User: The target is an Acinetobacter surface-adhesin protein E-like domain-containing protein.

Target sequence: MKKIFITCALLTVATNSIADDWFKINQTDESKYYINIPSIAATNSYGKNVVKAWVKDLIYNDLTKDGLSVGDYSMILFYSNCNDNTVGIKSQTHYKNGKVFGTQLNNSYVDMRDVIPNTIGESILAYSCEGLRLKNSSQDNEQ

Starting minibinder: MRNFQAAIWGEPGFKVPPSEIEAESMGVTEEEVVEAIREVAAEHPDATENEIAMKAPFEFFKLAVRKWLREN

This is the structural model for those sequences.
Amino acid sequence: MKKIFITCALLTVATNSIADDWFKINQTDESKYYINIPSIAATNSYGKNVVKAWVKDLIYNDLTKDGLSVGDYSMILFYSNCNDNTVGIKSQTHYKNGKVFGTQLNNSYVDMRDVIPNTIGESILAYSCEGLRLKNSSQDNEQ
Amino acid sequence: MRNFQAAIWGEPGFKVPPSEIEAESMGVTEEEVVEAIREVAAEHPDATENEIAMKAPFEFFKLAVRKWLREN
């Protein structure tokens, strides 16, 4: 699939430069998971070396039958503790047909749990922690 | 409601083949994916094609973050 020409690439690059910084990190048999690179940031909550990041859960195969369908998604704010390998959910919003659907979650207490190998949680931890490491290294190098 | 907490902490994720991850990455264009593969291969001259493929998604993420930092 090497059919992209310079002219098409220029138009595509301009559009993509404005649109979206979501990077696919994993999937299940129901959903694809994306991390938002701009949102990766340190937080002072729940210890040293804790990272917050937005994750999109995009449904591509509706196996759960919970009122959300293919093309619907959830936006989830995760905390990841890079020292003890735990993750937790700070907030969650479901979207159906582009509108908020159901009850929004906003936890005042974040239940930080150990990641289990080969789960979505392991991917969120790995990508969040590396994203913050790179952001911190760039700031240090530019000073 | 969808119980994604079970998927996050309780159920194994399915690893996506590197080619599918590259084609479906929303933060990186197809042209940028091709350039990133060439850069990863150049940085790892002793890596086999399979070793590059197993490293590809996380290495592409690193390059995507560095690209974002250069542009912002």

Reply: All structures and binding outcomes here are computed predictions, not measurements.

User: Binder Phe4 rests against target Ile76, Ile89, Gln92 and His94, while binder Ser19 has no lasting contact. Do the loop substitutions F4R and S19Y make the binder stick better?

Reply: Yes, predicted binding improves greatly, and this variant becomes the baseline. The pose shifts, Arg4 forms salt bridges with target Glu30 and Asp66, and Tyr19 hydrogen-bonds to the target's Lys24 backbone while touching Ile25 and Asn26. Charge pairing and the added ring may both help.

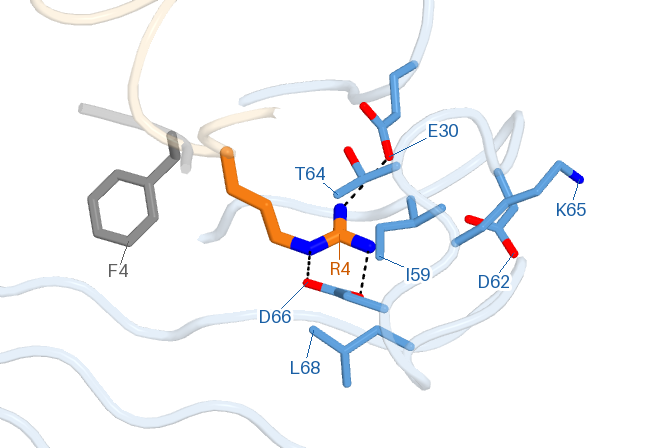
F4R is shown with the old side chain gray, the new one orange and target residues, including Glu30 and Asp66, blue. Dashes in these pictures mark polar contacts in a single prediction; the text follows the consensus of the predictions, so the two can differ.

User: Binder Lys15 shares a backbone hydrogen bond with target Asp29; Trp68, in the binder's second helix, covers target Ile37, Pro38 and Lys135. How does affinity change with K15L and W68Q?

Reply: Predicted affinity falls sharply, so the baseline stays. In a shifted pose, Leu15 moves to target Asn118 and Ile120. Gln68 hydrogen-bonds to target Asp21 but keeps only Ile37 of its former partners. Losing either the ring or the loop's anchor could be responsible.

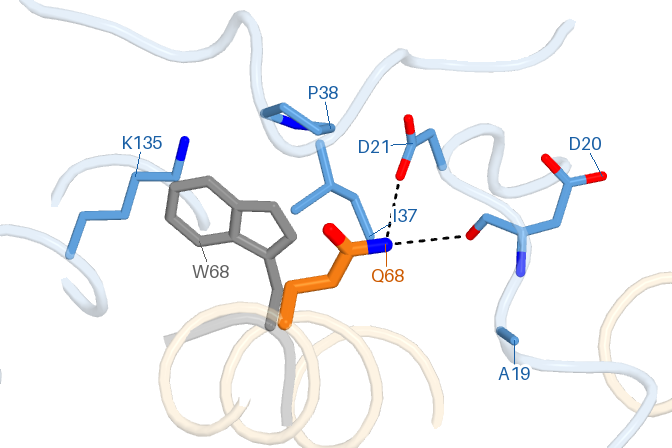
W68Q is shown with target Asp21, Ile37, Pro38 and Lys135.

User: In the binder's loop, Glu20 touches target Gln27 and bonds through its backbone to target Lys24; Glu24 grazes target Ala19. Is the E20S, E24W variant a weaker or stronger partner?

Reply: Weaker, the prediction suggests. Ser20 has no stable partner and Trp24 only brushes target Lys24. The pose shifts and binder Glu22 loses its salt bridge to target Lys32, so the loop may sit less snugly.

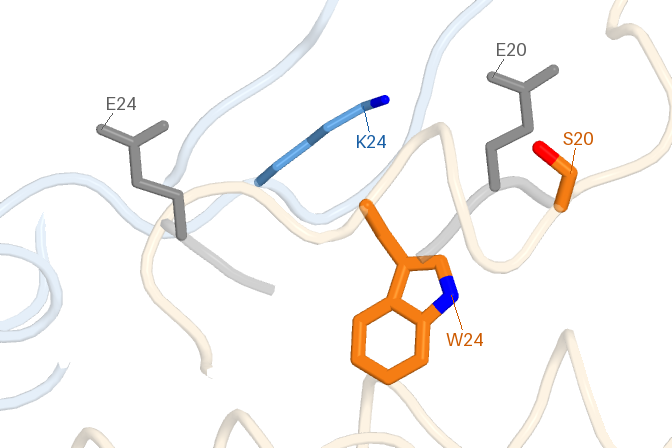
E20S and E24W are shown near target Lys24, with the old binder overlaid on the new pose.

User: In the second helix, binder Pro57 skims target Phe23 and Tyr127, and binder Phe60 leans on that Phe23. Do P57A and F60L improve complementarity?

Reply: Yes, modelled binding improves greatly, and both substitutions join the baseline. Ala57 and Leu60 keep the same partners, so their contacts do not explain the gain. Removing proline may steady the helix, and binder Glu22 gains a salt bridge to target Lys24, but neither substitution can be credited alone.

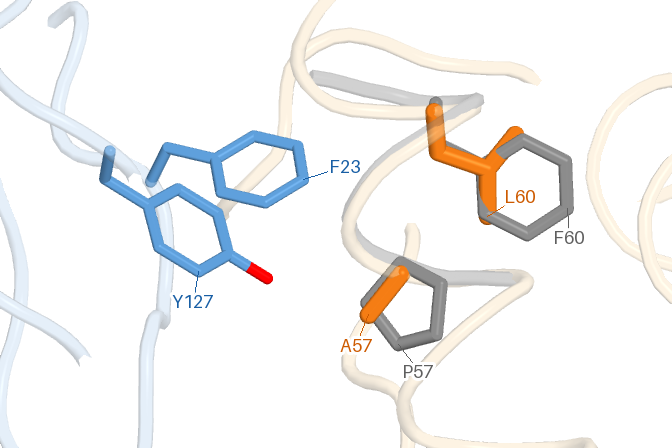
P57A and F60L are shown with target Phe23 and Tyr127.

User: Binder Ala57 skims target Phe23 and Tyr127, and its neighbour Phe58 lies against target Ala126, Tyr127 and Glu130. Do A57W and F58R give better binding?

Reply: No, predicted binding is much worse. Trp57 reaches target Phe23 and the Lys24 backbone, but Arg58 retains only target Tyr127, and binder Phe61 loses target Ile35 and Ile40. Added bulk, the missing phenyl ring or both may unseat the helix.

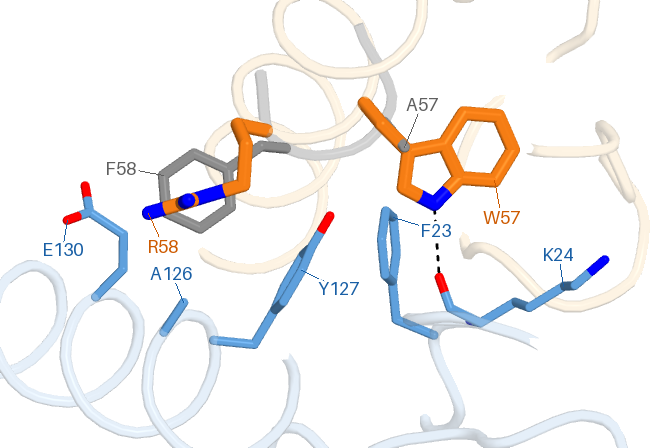
A57W and F58R are shown with target Phe23, Ala126, Tyr127 and Glu130.

User: Binder loop residue Met26 touches target Phe23, and Trp68 covers target Ile37, Pro38 and Lys135. Do M26L and W68Y make the binder stick better?

Reply: No, predicted binding stays roughly where it was, and neither is kept. Leu26 moves to target Asp20, Asp21 and Ile37. Tyr68 keeps the tryptophan's partners, suggesting that a smaller aromatic ring suffices.

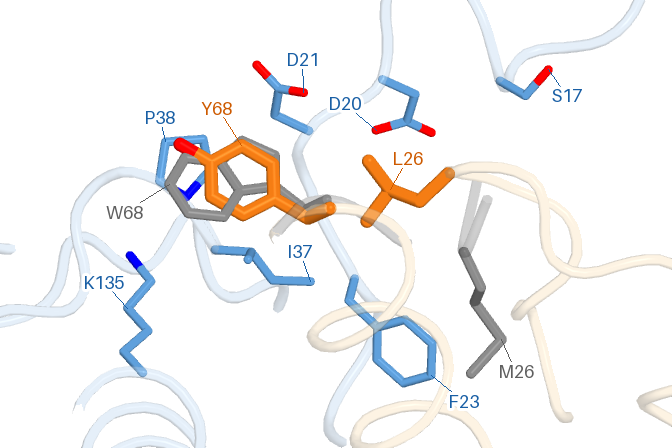
M26L and W68Y are shown with target Asp21, Phe23, Ile37 and Pro38.

User: Binder loop residue Trp9 lies across target Val87, Ile89 and Arg113; binder Glu24 has no regular partner. What do W9V and E24P do to affinity?

Reply: Predicted affinity falls. The pose shifts, with Val9 touching target Phe78 and Val87 and bonding through its backbone to Thr119 and Gly121, while Pro24 meets target Phe23. These contacts may not replace the broad indole ring.

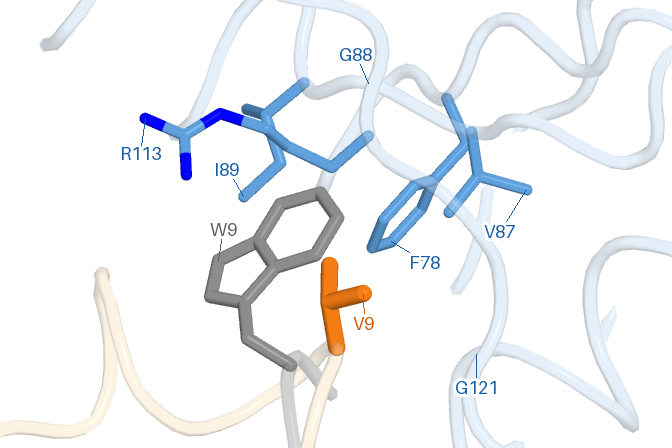
W9V is shown with target Phe78, Val87, Ile89 and Arg113.

User: In the binder's loop, Arg2 forms salt bridges with target Asp29 and Glu30, and Glu22 with target Lys24 and Lys32. Is the R2S, E22W variant weaker or stronger?

Reply: Weaker, by prediction. Ser2 touches only target Thr64, and Trp22 finds no lasting partner. Lost charge pairing is a likely cause, though the two positions need not matter equally.

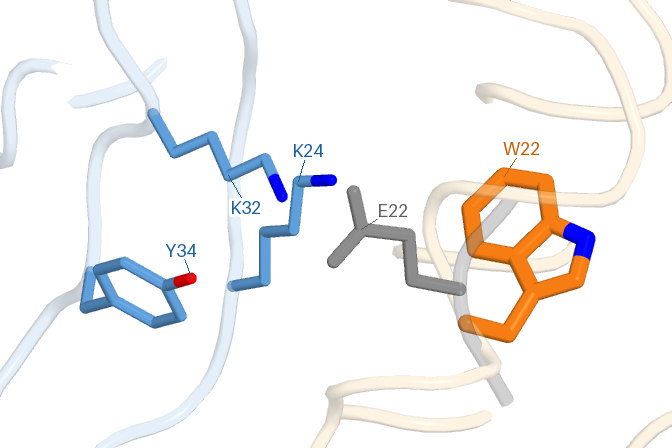
E22W is shown with target Lys24, Lys32 and Tyr34.

User: Binder Trp9 spans target Val87, Ile89 and Arg113, and Lys15 holds the backbone of target Asp29. Do W9I and K15R improve the fit?

Reply: No, computed binding worsens. Arg15 preserves the lysine's contacts, whereas Ile9 merely grazes target Ile116. That points toward position 9, where being hydrophobic seems insufficient without tryptophan's reach.

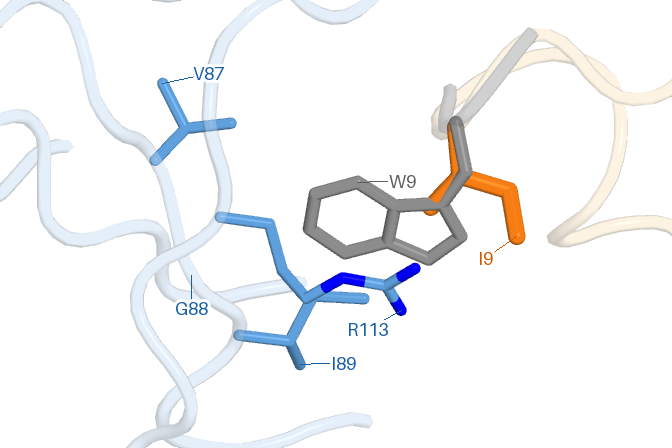
W9I is shown with target Val87, Ile89 and Arg113.

User: Binder loop residue Ser25 brushes target Trp22, Phe23 and Tyr34, and Ala64 in the binder's second helix touches that Phe23. Do S25E and A64I help binding?

Reply: No, predicted binding stays about the same. Glu25 pairs with target Lys32 and hydrogen-bonds to Tyr34, and Ile64 adds target Ile37. However, binder Glu22 loses its own bond to Tyr34, so the variant may simply trade contacts.

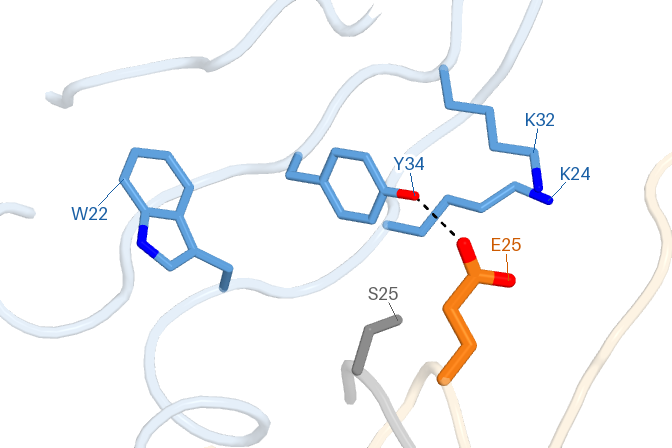
S25E is shown with target Trp22, Lys24, Lys32 and Tyr34.

User: Binder Arg2 engages target Asp29, Glu30, Leu63 and Thr64, and Ala7 shares a backbone hydrogen bond with target Ile120. Do R2V and A7T make the binder stick better?

Reply: No, they make predicted binding worse. Val2 hardly reaches target Thr64, and Thr7 touches target Thr28 in place of the backbone bond. As with R2S, losing a positive charge beside acidic residues probably hurts, although A7T may contribute.

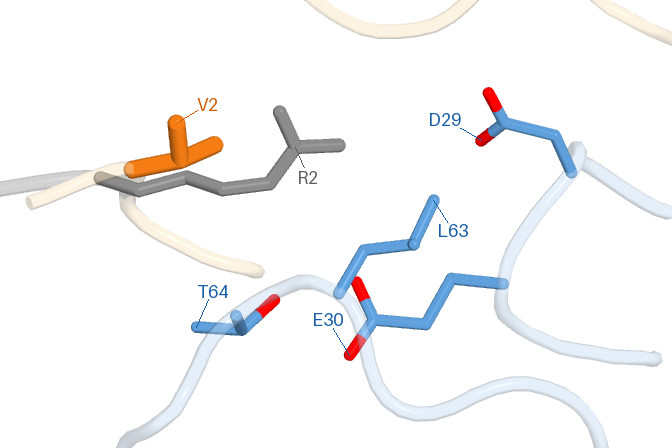
R2V is shown with target Asp29, Glu30, Leu63 and Thr64.

User: Binder Ala57 lightly contacts target Phe23 and Tyr127, while Phe58 covers target Ala126, Tyr127 and Glu130. How does affinity respond to A57Y and F58V?

Reply: Predicted affinity falls steeply. Tyr57 meets target Phe23, Val58 scarcely reaches target Tyr127, and binder Phe61 loses target Ile35. Enlarging position 57 while removing the ring at 58 again seems to spoil the helix's seating.

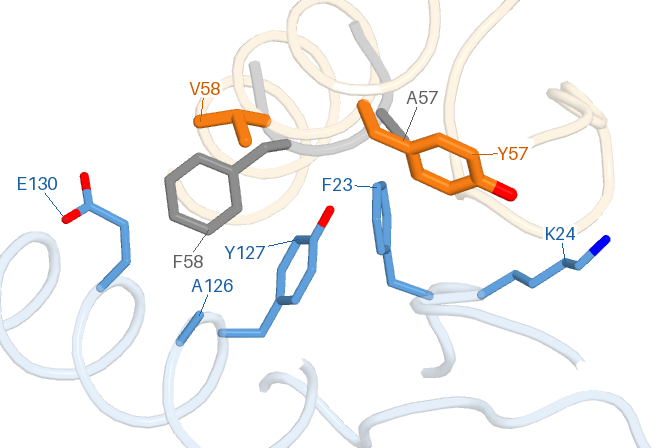
A57Y and F58V are shown with target Phe23, Ala126, Tyr127 and Glu130.

User: Binder loop residue Pro17 rests on target Gln27 and Thr28; Glu71, near the binder's end, has no consistent contact. Is the P17A, E71K variant weaker or stronger?

Reply: Apparently neither, in the prediction. Ala17 keeps both partners and adds a backbone hydrogen bond to target Gln27, while Lys71 only grazes target Asn16. Greater loop flexibility might offset the new bond.

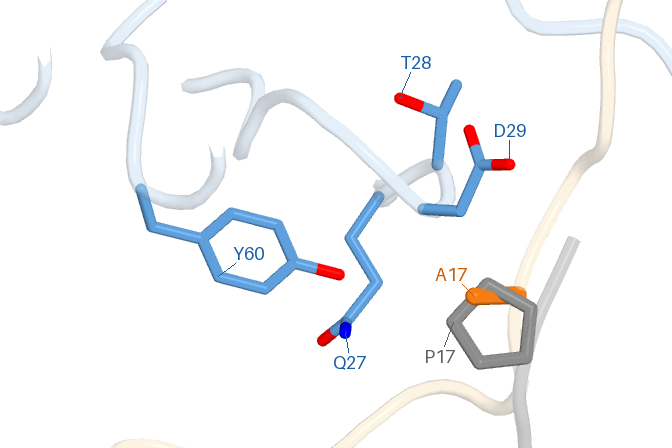
P17A is shown with target Gln27 and Thr28.

User: Binder Arg4 pairs with target Glu30 and Asp66, and Phe58 sits on target Ala126, Tyr127 and Glu130. Do R4Y and F58L improve complementarity?

Reply: No, modelled binding worsens. Tyr4 hydrogen-bonds to target Asp66 and touches His94 but cannot form salt bridges. Leu58 keeps target Tyr127 and Glu130 and loses Ala126. Both the missing charge and the smaller contact surface may count.

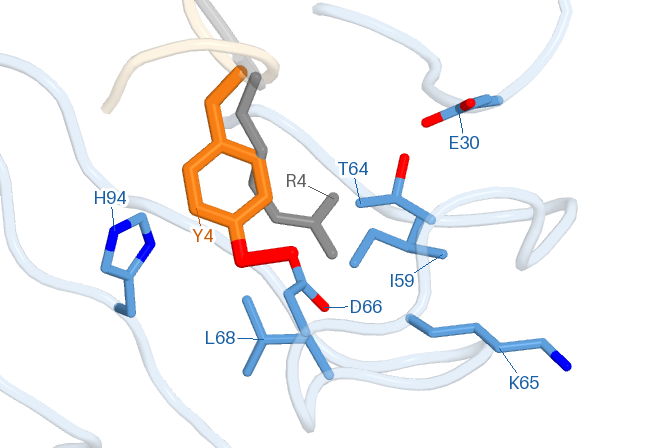
R4Y is shown with target Glu30, Asp66 and His94.

User: Binder Ala7 bonds to the backbone of target Ile120, and Trp68 covers target Ile37, Pro38 and Lys135. Do A7G and W68Y give better binding?

Reply: No, expected binding is about the same. Gly7 keeps the backbone bond, which needs no side chain, and Tyr68 again seems to cover the tryptophan's patch adequately.

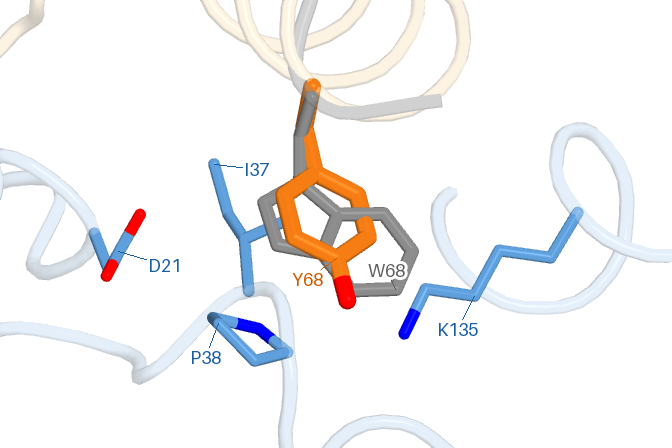
W68Y is shown with target Ile37, Pro38 and Lys135.

User: Binder loop residue Phe14 only skims target Thr28 and Asp29. Does F14P, with W68Y over that same target patch, make the binder stick better?

Reply: No, predicted binding stays roughly level. Pro14 contacts target Thr28 and Glu30, and Tyr68 retains the existing partners. The ring at position 14 probably contributes little.

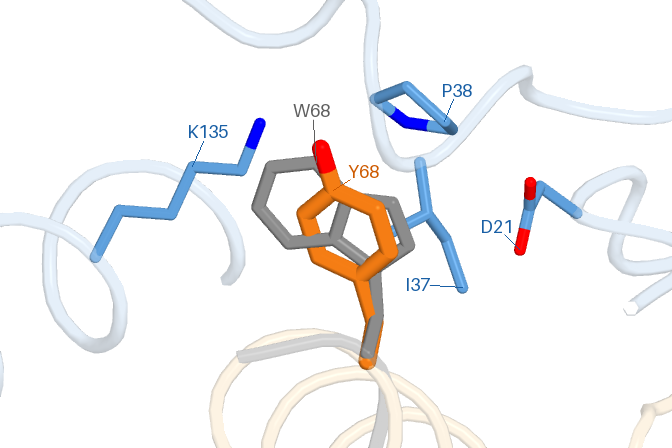
W68Y is shown beside target Asp21, Ile37, Pro38 and Lys135.

User: Binder Glu22 pairs with target Lys24 and Lys32 and hydrogen-bonds to Tyr34; binder Ala64 touches target Phe23. What happens to affinity with E22V and A64R?

Reply: Predicted affinity holds steady. Val22 loses those contacts, while Arg64 lies along target Phe23 and Ile37 and bonds to the Asp20 backbone. Either the glutamate's salt bridges are dispensable or the new contacts compensate.

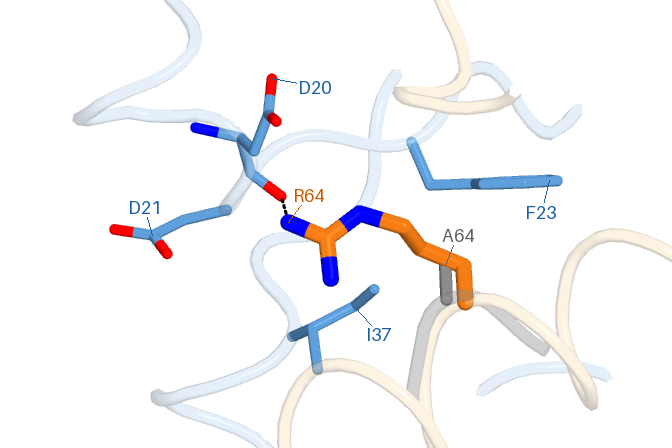
A64R is shown with target Asp20, Phe23 and Ile37.

User: Binder loop residue Val16 brushes target Asn26, Gln27 and Thr28, and helical Val65 contacts target Ile37 and Leu134. Is the V16T, V65Q variant weaker or stronger?

Reply: Neither, as modelled. Thr16 remains peripheral. Gln65 keeps target Leu134 and hydrogen-bonds to the Gly131 backbone, perhaps balancing the loss of Ile37.

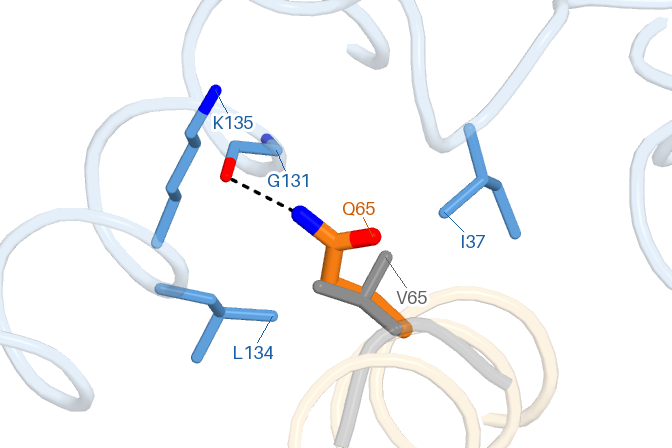
V65Q is shown with target Ile37, Gly131 and Leu134.

User: Binder Trp9 covers target Val87, Ile89 and Arg113, while binder Glu71 lacks a stable partner. Do W9D and E71Y improve the fit?

Reply: No, predicted binding worsens. Asp9 forms a salt bridge with target Arg113 but leaves Val87 and Ile89, and Tyr71 stays unengaged. Binder Arg2 and Arg4 also lose their bridges to target Asp29 and Glu30 respectively, though Arg4 gains one to target Asp57. A charge pair seems a poor replacement for the indole's nonpolar surface.

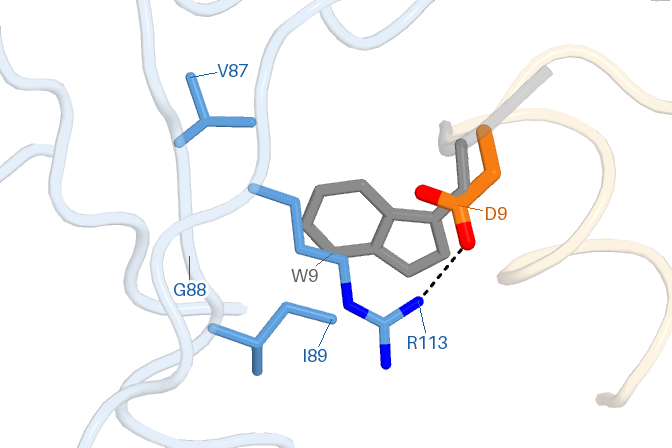
W9D is shown with target Val87, Ile89 and Arg113.

User: Which design is best overall?

Reply: The baseline carrying F4R, S19Y, P57A and F60L, which has a confidently modelled interface and is predicted to bind far better than the start.

Its sequence: MRNRQAAIWGEPGFKVPPYEIEAESMGVTEEEVVEAIREVAAEHPDATENEIAMKAAFELFKLAVRKWLREN

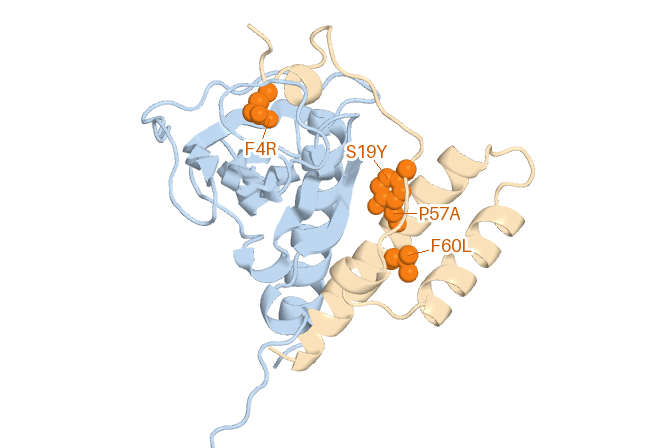
The final complex is shown with the target pale blue, the binder pale orange and side chains that differ from the start as orange spheres.

User: What does this target want from a binder?

Reply: The substitutions come in pairs, so single-position preferences are inferences. In the binder's long loop, the predictions favor arginines at 2 and 4 facing target Asp29, Glu30 and Asp66, tryptophan at 9 over target Val87, Ile89 and Arg113, and tyrosine at 19 along the target strand bearing Lys24.

In the second helix, they favor a small alanine at 57 together with leucine at 60, phenylalanine at 58 against target Tyr127, and tryptophan or tyrosine at 68 over target Ile37 and Pro38. Binder Phe61 sits among target Phe23, Ile37 and Tyr127, though no variant tests it.

Binder positions 14, 16, 17, 25, 26, 64 and 65 accept the substitutions tried without predicted gain. The predictions favor avoiding neutral residues in place of the two arginines, smaller residues at 9, glutamine at 68, and bulk at 57 combined with loss of the ring at 58.